# Minibinder design against an MTH938/NDUFAF3 family protein

The target is an MTH938/NDUFAF3 family protein from Candidatus Legionella polyplacis.

Target sequence: MHINLEYCQKHSIQSYGSNFIKINSVIYKKSLIVNNNTIISNWKVKSIYDINKNNIKPLILHKANIILIGSNNIQISYLNKLKKFFTKKTAIECMSISSACKVFNILLCENRYVSIGIIL

Starting binder: MTEKEERERVRRKVEQVVSVLEKNGYNEVAEEFEEQMKKEGLTSEPLIEAFLGIYDKLNKSVRKKLIKIVFS

A model of the two together, with the target as the first chain:
């Protein structure tokens, strides 16, 4: 039935909405960063335009090969500016919160090092 | 990056995804993926959405290959 389904992991996102994310039965209503091992629930970012070299550091410090940014207000020109904070080995993708959460869970279940910044 | 450069980068990824799908017997899934890309355009977010739409239909080996392509 489902014995082969038990490797999805401790920081998988349980549910999400336009103004919240639920992980481990805890509801987060403010922007946050999540990776395989850590939840940073006080990310002081309210839009993609607030991201700068200082507050992006928690996304970088995990050494993830894949960085996701979930936001419902995205401009591609600003995303290119953000890529300057990462090495060429790191993939950074920006998308809707719902798609970012789905991708994050997929990558966790595939045992990939991934970090997601969710802007609420 | 210009819109032309982004479109060409995504086109190459689409070609690689389709090749992997076809080589692994997922011809109908490859058609679905290509049709979604033609409808939505050749940029990063439509590529990821199309990938999400077919992900559950694929075996584990093919999933890993596509993840490497899409998120390269």
């Amino acid at each position: 039935m489902h014995i082969n389904l038990e490797y999805c992991q401790k920081h998988s996102i349980q549910s999400y909405g336009s103004n919240f994310i639920k992980i481990n039965s805890v509801i987060y209503k403010k922007s946050l960063i999540v990776n395989n091992n850590t939840i940073i629930s006080n990310w002081k970012v309210k839009s993609i335009y607030d991201i700068n070299k200082n507050n992006i550091k928690p996304l970088i410090l995990h050494k993830a090969n894949i960085i996701l940014i979930g936001s419902n207000n995205i401009q591609i020109s600003y995303l290119n500016k953000l890529k300057k904070f990462f090495t060429k080995k790191t993939a950074i993708e920006c998308m809707s919160i719902s798609s970012a959460c789905k991708v994050f869970n997929i990558l966790l279940c595939e045992n990939r090092y991934v970090s997601i910044g969710i802007i609420l | 990056m210009t819109e032309k450069e982004e479109r060409e980068r995504v086109r190459r990824k689409v070609e690689q995804v389709v090749s992997v799908l076809e080589k692994n017997g997922y011809n109908e899934v490859a058609e679905e993926f290509e049709e979604q890309m033609k409808k939505e355009g050749l940029t990063s977010e439509p590529l990821i959405e199309a990938f999400l739409g077919i992900y559950d239909k694929l075996n584990k080996s093919v999933r890993k290959k596509l993840i490497k392509i899409v998120f390269s």

All structures and binding outcomes here are computed, and none has been measured.

## Around target Ile106 and Glu110

Under asparagine in place of the binder's Tyr55, predicted binding is worse. The tyrosine ring on helix 3 rests against target Ile106, which the shorter, polar asparagine only grazes. Binder Glu45 gains a hydrogen bond to the backbone of target Ser96, and binder Arg63 a salt bridge with target Glu110, but these apparently do not repay the lost hydrophobic contact.

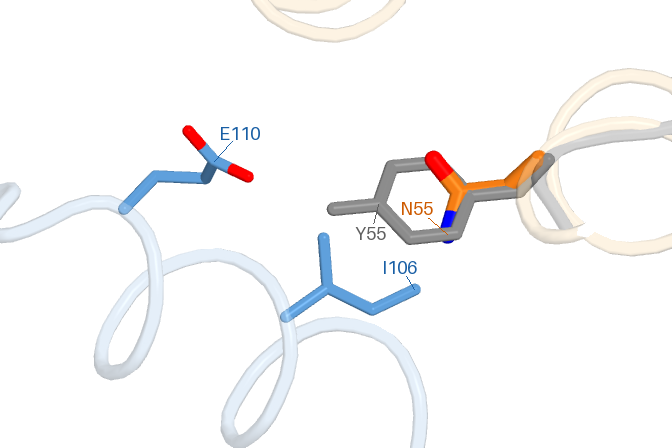
Asparagine in place of Tyr55 near target Ile106 and Glu110, with the old side chain gray, the new one orange and target residues blue. Each close-up shows one of several predicted models, with close polar atoms joined by dashes; the text counts only contacts that most of the models share.

If proline is engineered in place of the binder's Lys64, the target is predicted to find it a tighter partner. This helix 4 position largely gives up its contact with target Glu110, while the bond from binder Glu45 to target Ser96 appears again. The contacts do not explain the gain, though proline may stiffen the local backbone. This variant becomes the baseline.

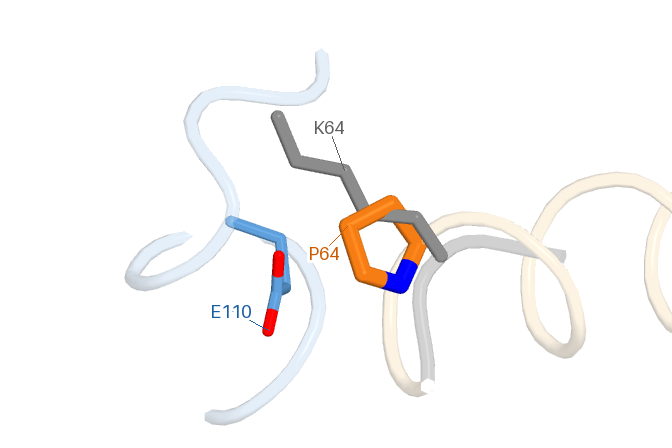
Proline in place of Lys64, beside target Glu110.

## Helices 3 and 4 across the target face

Introduced together, isoleucine in place of Glu45, asparagine in place of Pro46 and aspartate in place of Lys68 improve the binder's predicted affinity. Position 45 leaves target Met95 and Ser96 for a hydrophobic contact with Ile76, while position 46 stays clear of the target. Asp68 forms a salt bridge with target Arg112, which the like-charged lysine only brushed. That arginine also gains a hydrogen bond with the binder's Pro64 backbone and contact with its Ile67. The credit cannot be divided here, and all three substitutions enter the baseline.

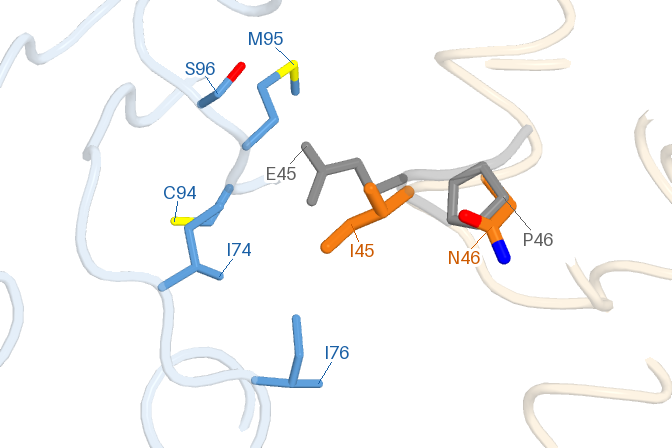
Isoleucine in place of Glu45 and asparagine in place of Pro46, with target Ile76, Met95 and Ser96.

When serine in place of Glu49, methionine in place of Leu52 and lysine in place of Phe71 are applied to the binder, modelled binding weakens sharply. No reliable bound arrangement emerges. In the baseline, Glu49 hydrogen-bonds to target Ser99, Leu52 lies against Ser99, Lys102 and Val103, and Phe71 sits among Ile66, Val103 and Leu107. A charge in that last, hydrophobic site is a plausible cause, but it is not tested alone.

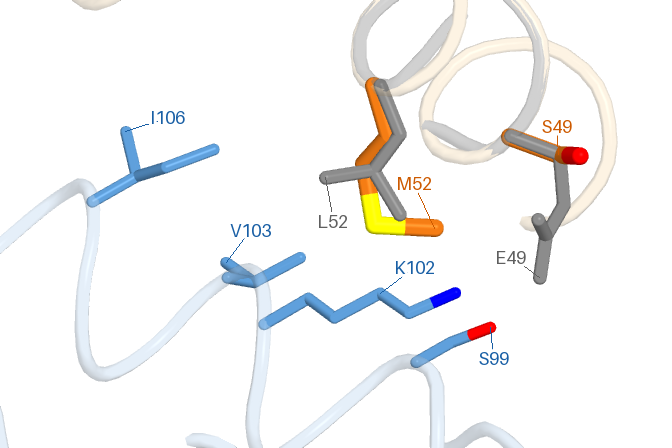
Methionine in place of Leu52 and serine in place of Glu49, laid onto the baseline pose near target Ser99, Lys102 and Val103.

When you put phenylalanine in place of Leu52, tyrosine in place of Ile67 and methionine in place of Phe71, the binder's predicted affinity falls steeply. Phe52 shifts toward target Ile106 and Leu107, Tyr67 lacks isoleucine's contact with target Glu110, and Met71 keeps only target Ile66. The binder's Pro64 backbone also loses its bond to target Arg112. The reshaped hydrophobic surface seems to fit less well.

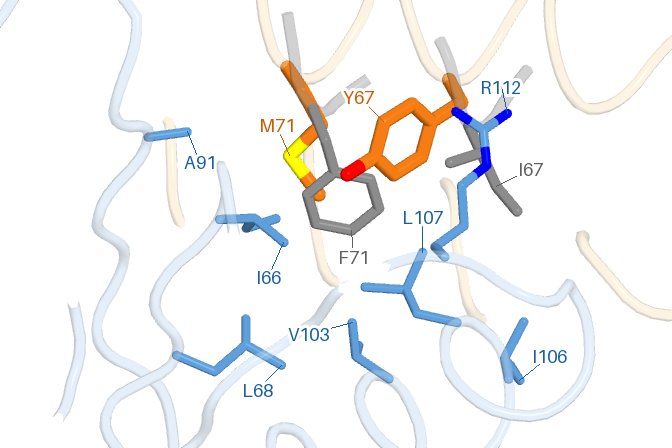
Tyrosine in place of Ile67 and methionine in place of Phe71, with target Ile66, Val103, Leu107 and Arg112.

## Target Arg112 and the neighbouring hydrophobic patch

Under phenylalanine in place of the binder's Asp68, computed binding is far worse. The salt bridge with target Arg112 disappears, and the ring finds no lasting partner. The hydrogen bonds from binder Tyr55 to target Glu110 and from binder Pro64 to target Arg112 go too, and binder Ile67 slips from target Leu107 to Ile106. The charge pair therefore appears to hold this whole edge in position.

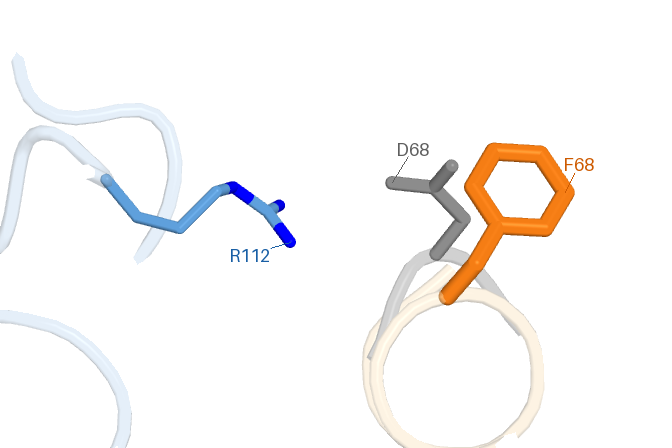
Phenylalanine in place of Asp68, beside target Arg112.

With glutamate in place of Tyr55, phenylalanine in place of Pro64 and tryptophan in place of Phe71, the binder is expected to be a much looser partner. The model cannot place it with confidence. Glu55 would set a negative charge near target Glu110, where tyrosine made a hydrogen bond, and tryptophan may crowd the target's hydrophobic patch. Neither explanation can be separated from the loss of the proline.

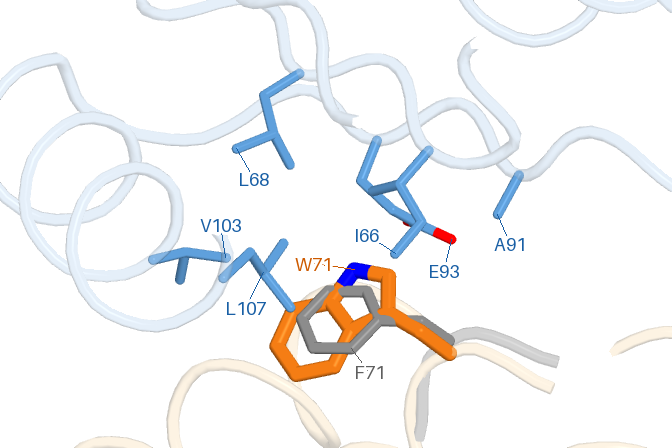
Tryptophan in place of Phe71, with target Ile66, Val103 and Leu107.

Introduced into the binder, isoleucine in place of Tyr55, threonine in place of Arg63 and tyrosine in place of Ile67 severely compromise predicted affinity. Again the bound arrangement is uncertain. Arg63 has only a glancing contact with target Glu110, so the other positions seem likelier causes: Ile55 cannot hydrogen-bond to that glutamate, and Tyr67 brings extra bulk beside target Leu107 and Arg112.

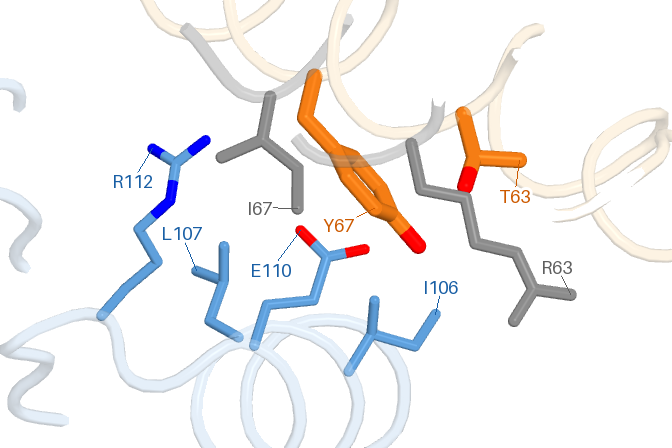
Tyrosine in place of Ile67 and threonine in place of Arg63, with target Leu107, Glu110 and Arg112.

When the binder takes valine in place of Glu49, methionine in place of Tyr55 and leucine in place of Ile67, modelled binding weakens greatly. No dependable complex results. The variant removes the side chains that hydrogen-bond to target Ser99 and Glu110, which suggests that hydrophobic contact alone is not enough, although leucine's different branching could also matter.

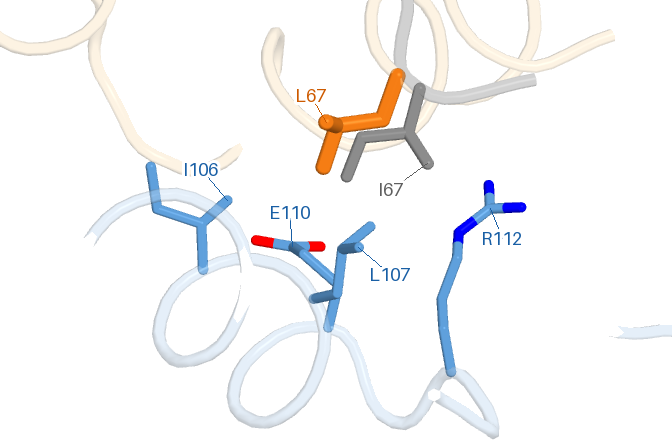
Leucine in place of Ile67, with target Leu107, Glu110 and Arg112.

## Around target Val103

When you put alanine in place of the binder's Leu52, predicted affinity roughly holds. Alanine gives up leucine's packing against target Ser99, Lys102 and Val103, only skimming Val103 and Ile106. Binder Ile48 and Glu49 settle against target Val103 and Ser99 respectively, perhaps compensating, while binder Ile45 leaves target Ile76. The baseline keeps leucine.

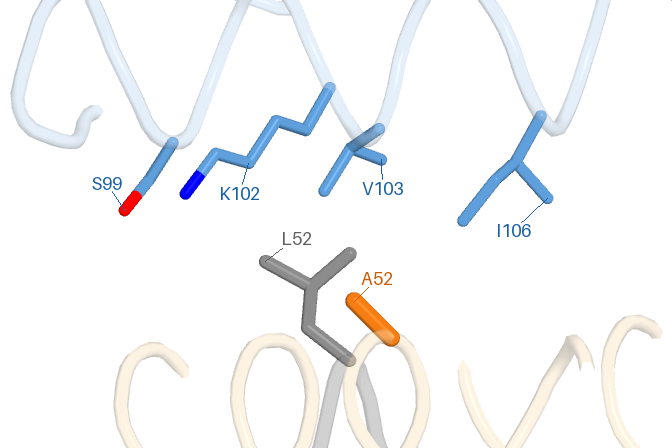
Alanine in place of Leu52, with target Ser99, Lys102, Val103 and Ile106.

Under tyrosine in place of the binder's Phe71, predicted binding is much worse. The ring still meets target Ile66, Val103 and Leu107, so the contacts do not account for the drop. The added hydroxyl may be costly to bury among these nonpolar side chains, or may simply lack room.

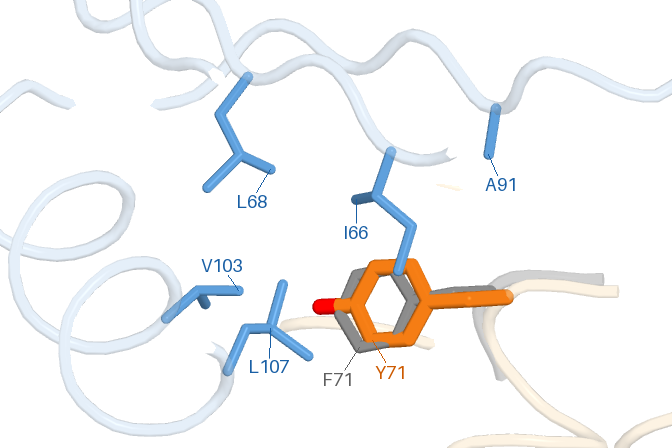
Tyrosine in place of Phe71, with target Ile66, Val103 and Leu107.

If valine is engineered in place of the binder's Leu52, the target should find it an essentially unchanged partner. Valine keeps target Lys102 and exchanges Ser99 and Val103 for Ile106, and binder Ile45 again leaves target Ile76. Neither shift appears to matter much, and the baseline stands.

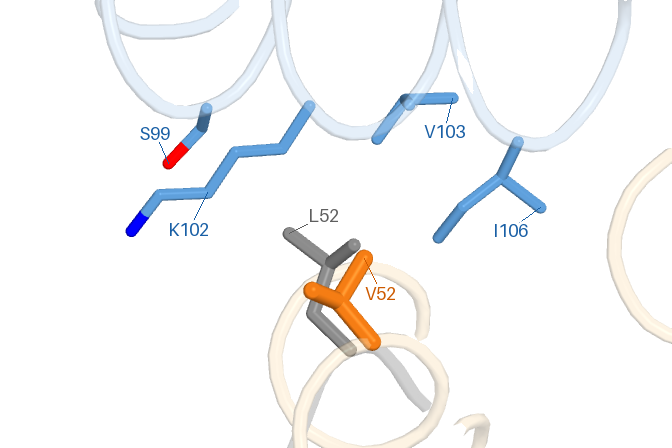
Valine in place of Leu52, with target Lys102, Val103 and Ile106.

## Along helix 3 and its neighbours

Introduced into the binder, proline in place of Glu3, methionine in place of Phe51 and isoleucine in place of Gly53 roughly conserve predicted affinity. None of the original residues is in lasting contact with the target, which probably explains the tolerance. Met51 just reaches target Val103, and binder Ile67 loses contact with target Glu110. The substitutions are not kept.

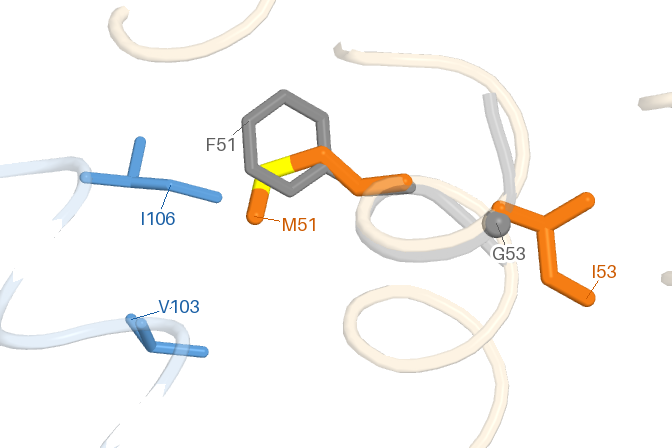
Methionine in place of Phe51 and isoleucine in place of Gly53, with target Val103 and Ile106.

When valine in place of Ile48, glutamine in place of Glu49 and glutamate in place of Pro64 are applied to the binder, computed binding weakens markedly. Val48 retains target Met95 but loses Glu93, while Gln49 preserves the hydrogen bond to target Ser99. Glu64 keeps the backbone bond to target Arg112 but puts a negative charge close to Glu110. Repulsion and thinner packing could both contribute.

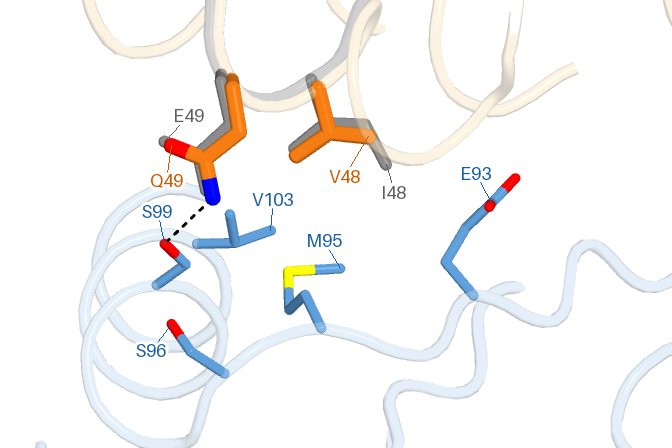
Valine in place of Ile48 and glutamine in place of Glu49, with target Glu93, Met95 and Ser99.

When you put tyrosine in place of the binder's Leu52, modelled affinity stays about level. Like valine, it lies against target Lys102 and Ile106. Since both small and aromatic side chains are tolerated, this site is probably fairly open. Leucine stays in the baseline.

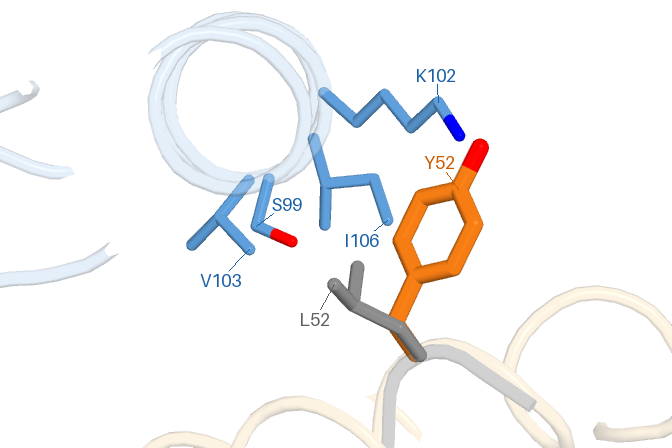
Tyrosine in place of Leu52, with target Lys102 and Ile106.

Under tyrosine in place of the binder's Phe51, predicted binding is worse. Neither ring holds a contact with the target, and binder Ile45 loses target Ile76. That same loss is tolerated in the Ala52 and Val52 variants, so the contacts leave the result unexplained. The hydroxyl may disturb the binder's own packing.

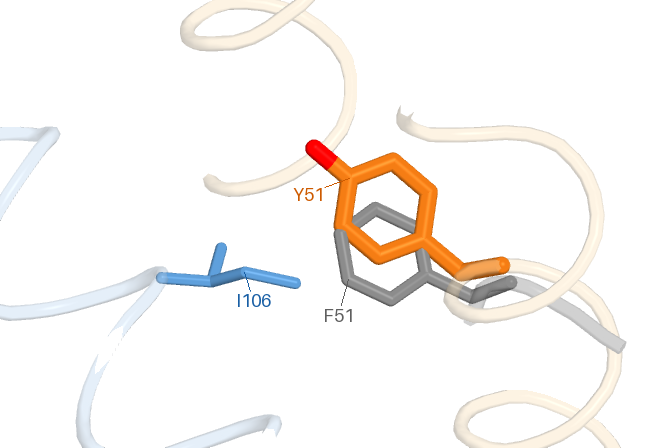
Tyrosine in place of Phe51, with target Ile106.

With tyrosine in place of Arg9, tryptophan in place of Leu52 and glutamine in place of Ile67, the binder is predicted to be a far looser partner. Its position on the target becomes uncertain. Removing Arg9 from helix 1 should relieve a like-charge approach to target Lys83, but Gln67 puts a polar group beside target Leu107, and tryptophan may be too large even for position 52. No single cause is isolated.

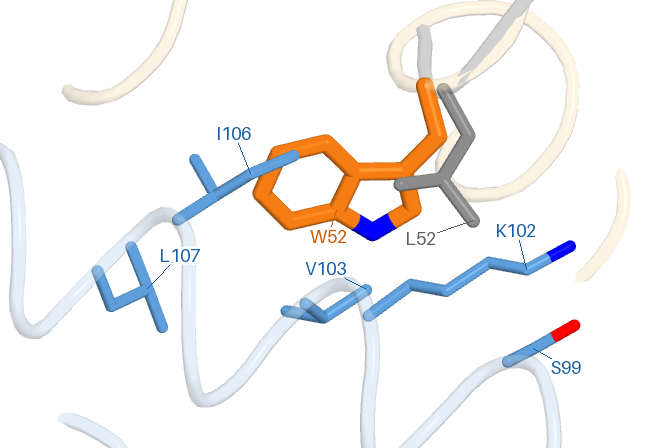
Tryptophan in place of Leu52, laid onto the baseline pose near target Lys102, Val103 and Ile106.

Introduced together, arginine in place of Lys38, aspartate in place of Glu49 and lysine in place of Arg63 improve the binder's predicted affinity. Each keeps its charge and role: position 38 on helix 2 stays away from the target, Asp49 hydrogen-bonds to target Ser99, and Lys63 brushes target Glu110. Elsewhere, binder Arg9 and Lys13 form salt bridges with target Glu93, and binder Phe71 reaches target Leu68. A small repositioning may explain this, though no one substitution can be credited. All three are kept.

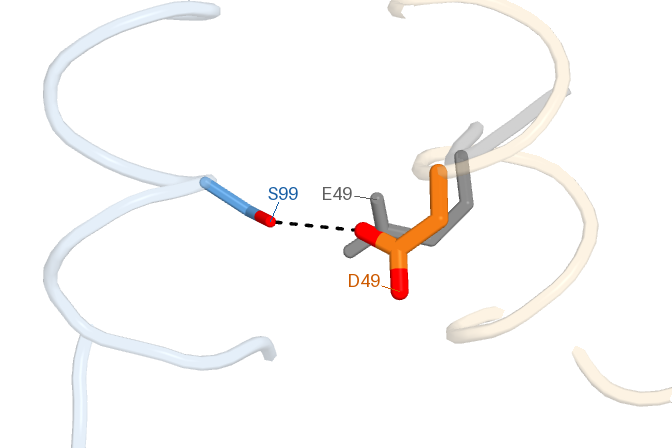
Aspartate in place of Glu49, beside target Ser99.

## What the target wants

That last variant is the best overall, with a confidently modelled interface and predicted binding far better than the starting design's. It carries Arg38, Ile45, Asn46, Asp49, Lys63, Pro64 and Asp68.

Final binder: MTEKEERERVRRKVEQVVSVLEKNGYNEVAEEFEEQMRKEGLTSINLIDAFLGIYDKLNKSVKPKLIDIVFS

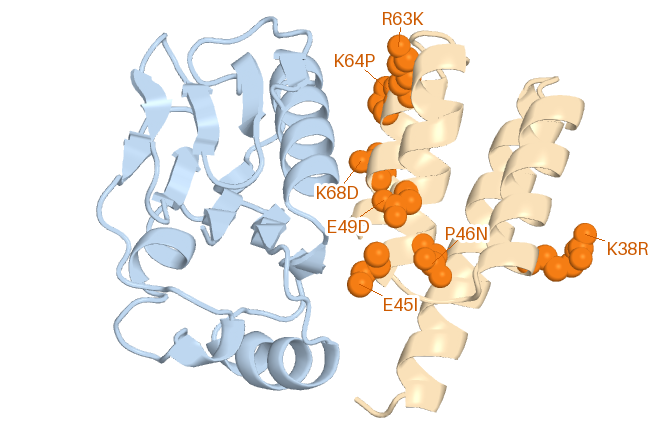
The final complex, with the target pale blue, the binder pale orange and side chains that differ from the start as orange spheres.

The predictions favor phenylalanine at binder position 71, against target Ile66, Leu68 and Val103, and an acidic residue at 68 to pair with target Arg112. They also favor tyrosine at 55, covering target Ile106 and hydrogen-bonding to Glu110, and proline at 64.

With less direct support, they favor isoleucine at binder positions 45, 48 and 67, facing target Ile76, Met95 and Leu107 respectively. The same goes for a hydrogen-bond partner at 49 for target Ser99, and basic residues at 9 and 13 for target Glu93. Binder position 52 is permissive, accepting alanine, valine, leucine or tyrosine.

The predictions argue against tyrosine at binder positions 51 or 71, asparagine at 55 and phenylalanine at 68. Negative charge near target Glu110 and replacements for binder Ile67 also look risky, although these appear only alongside other substitutions.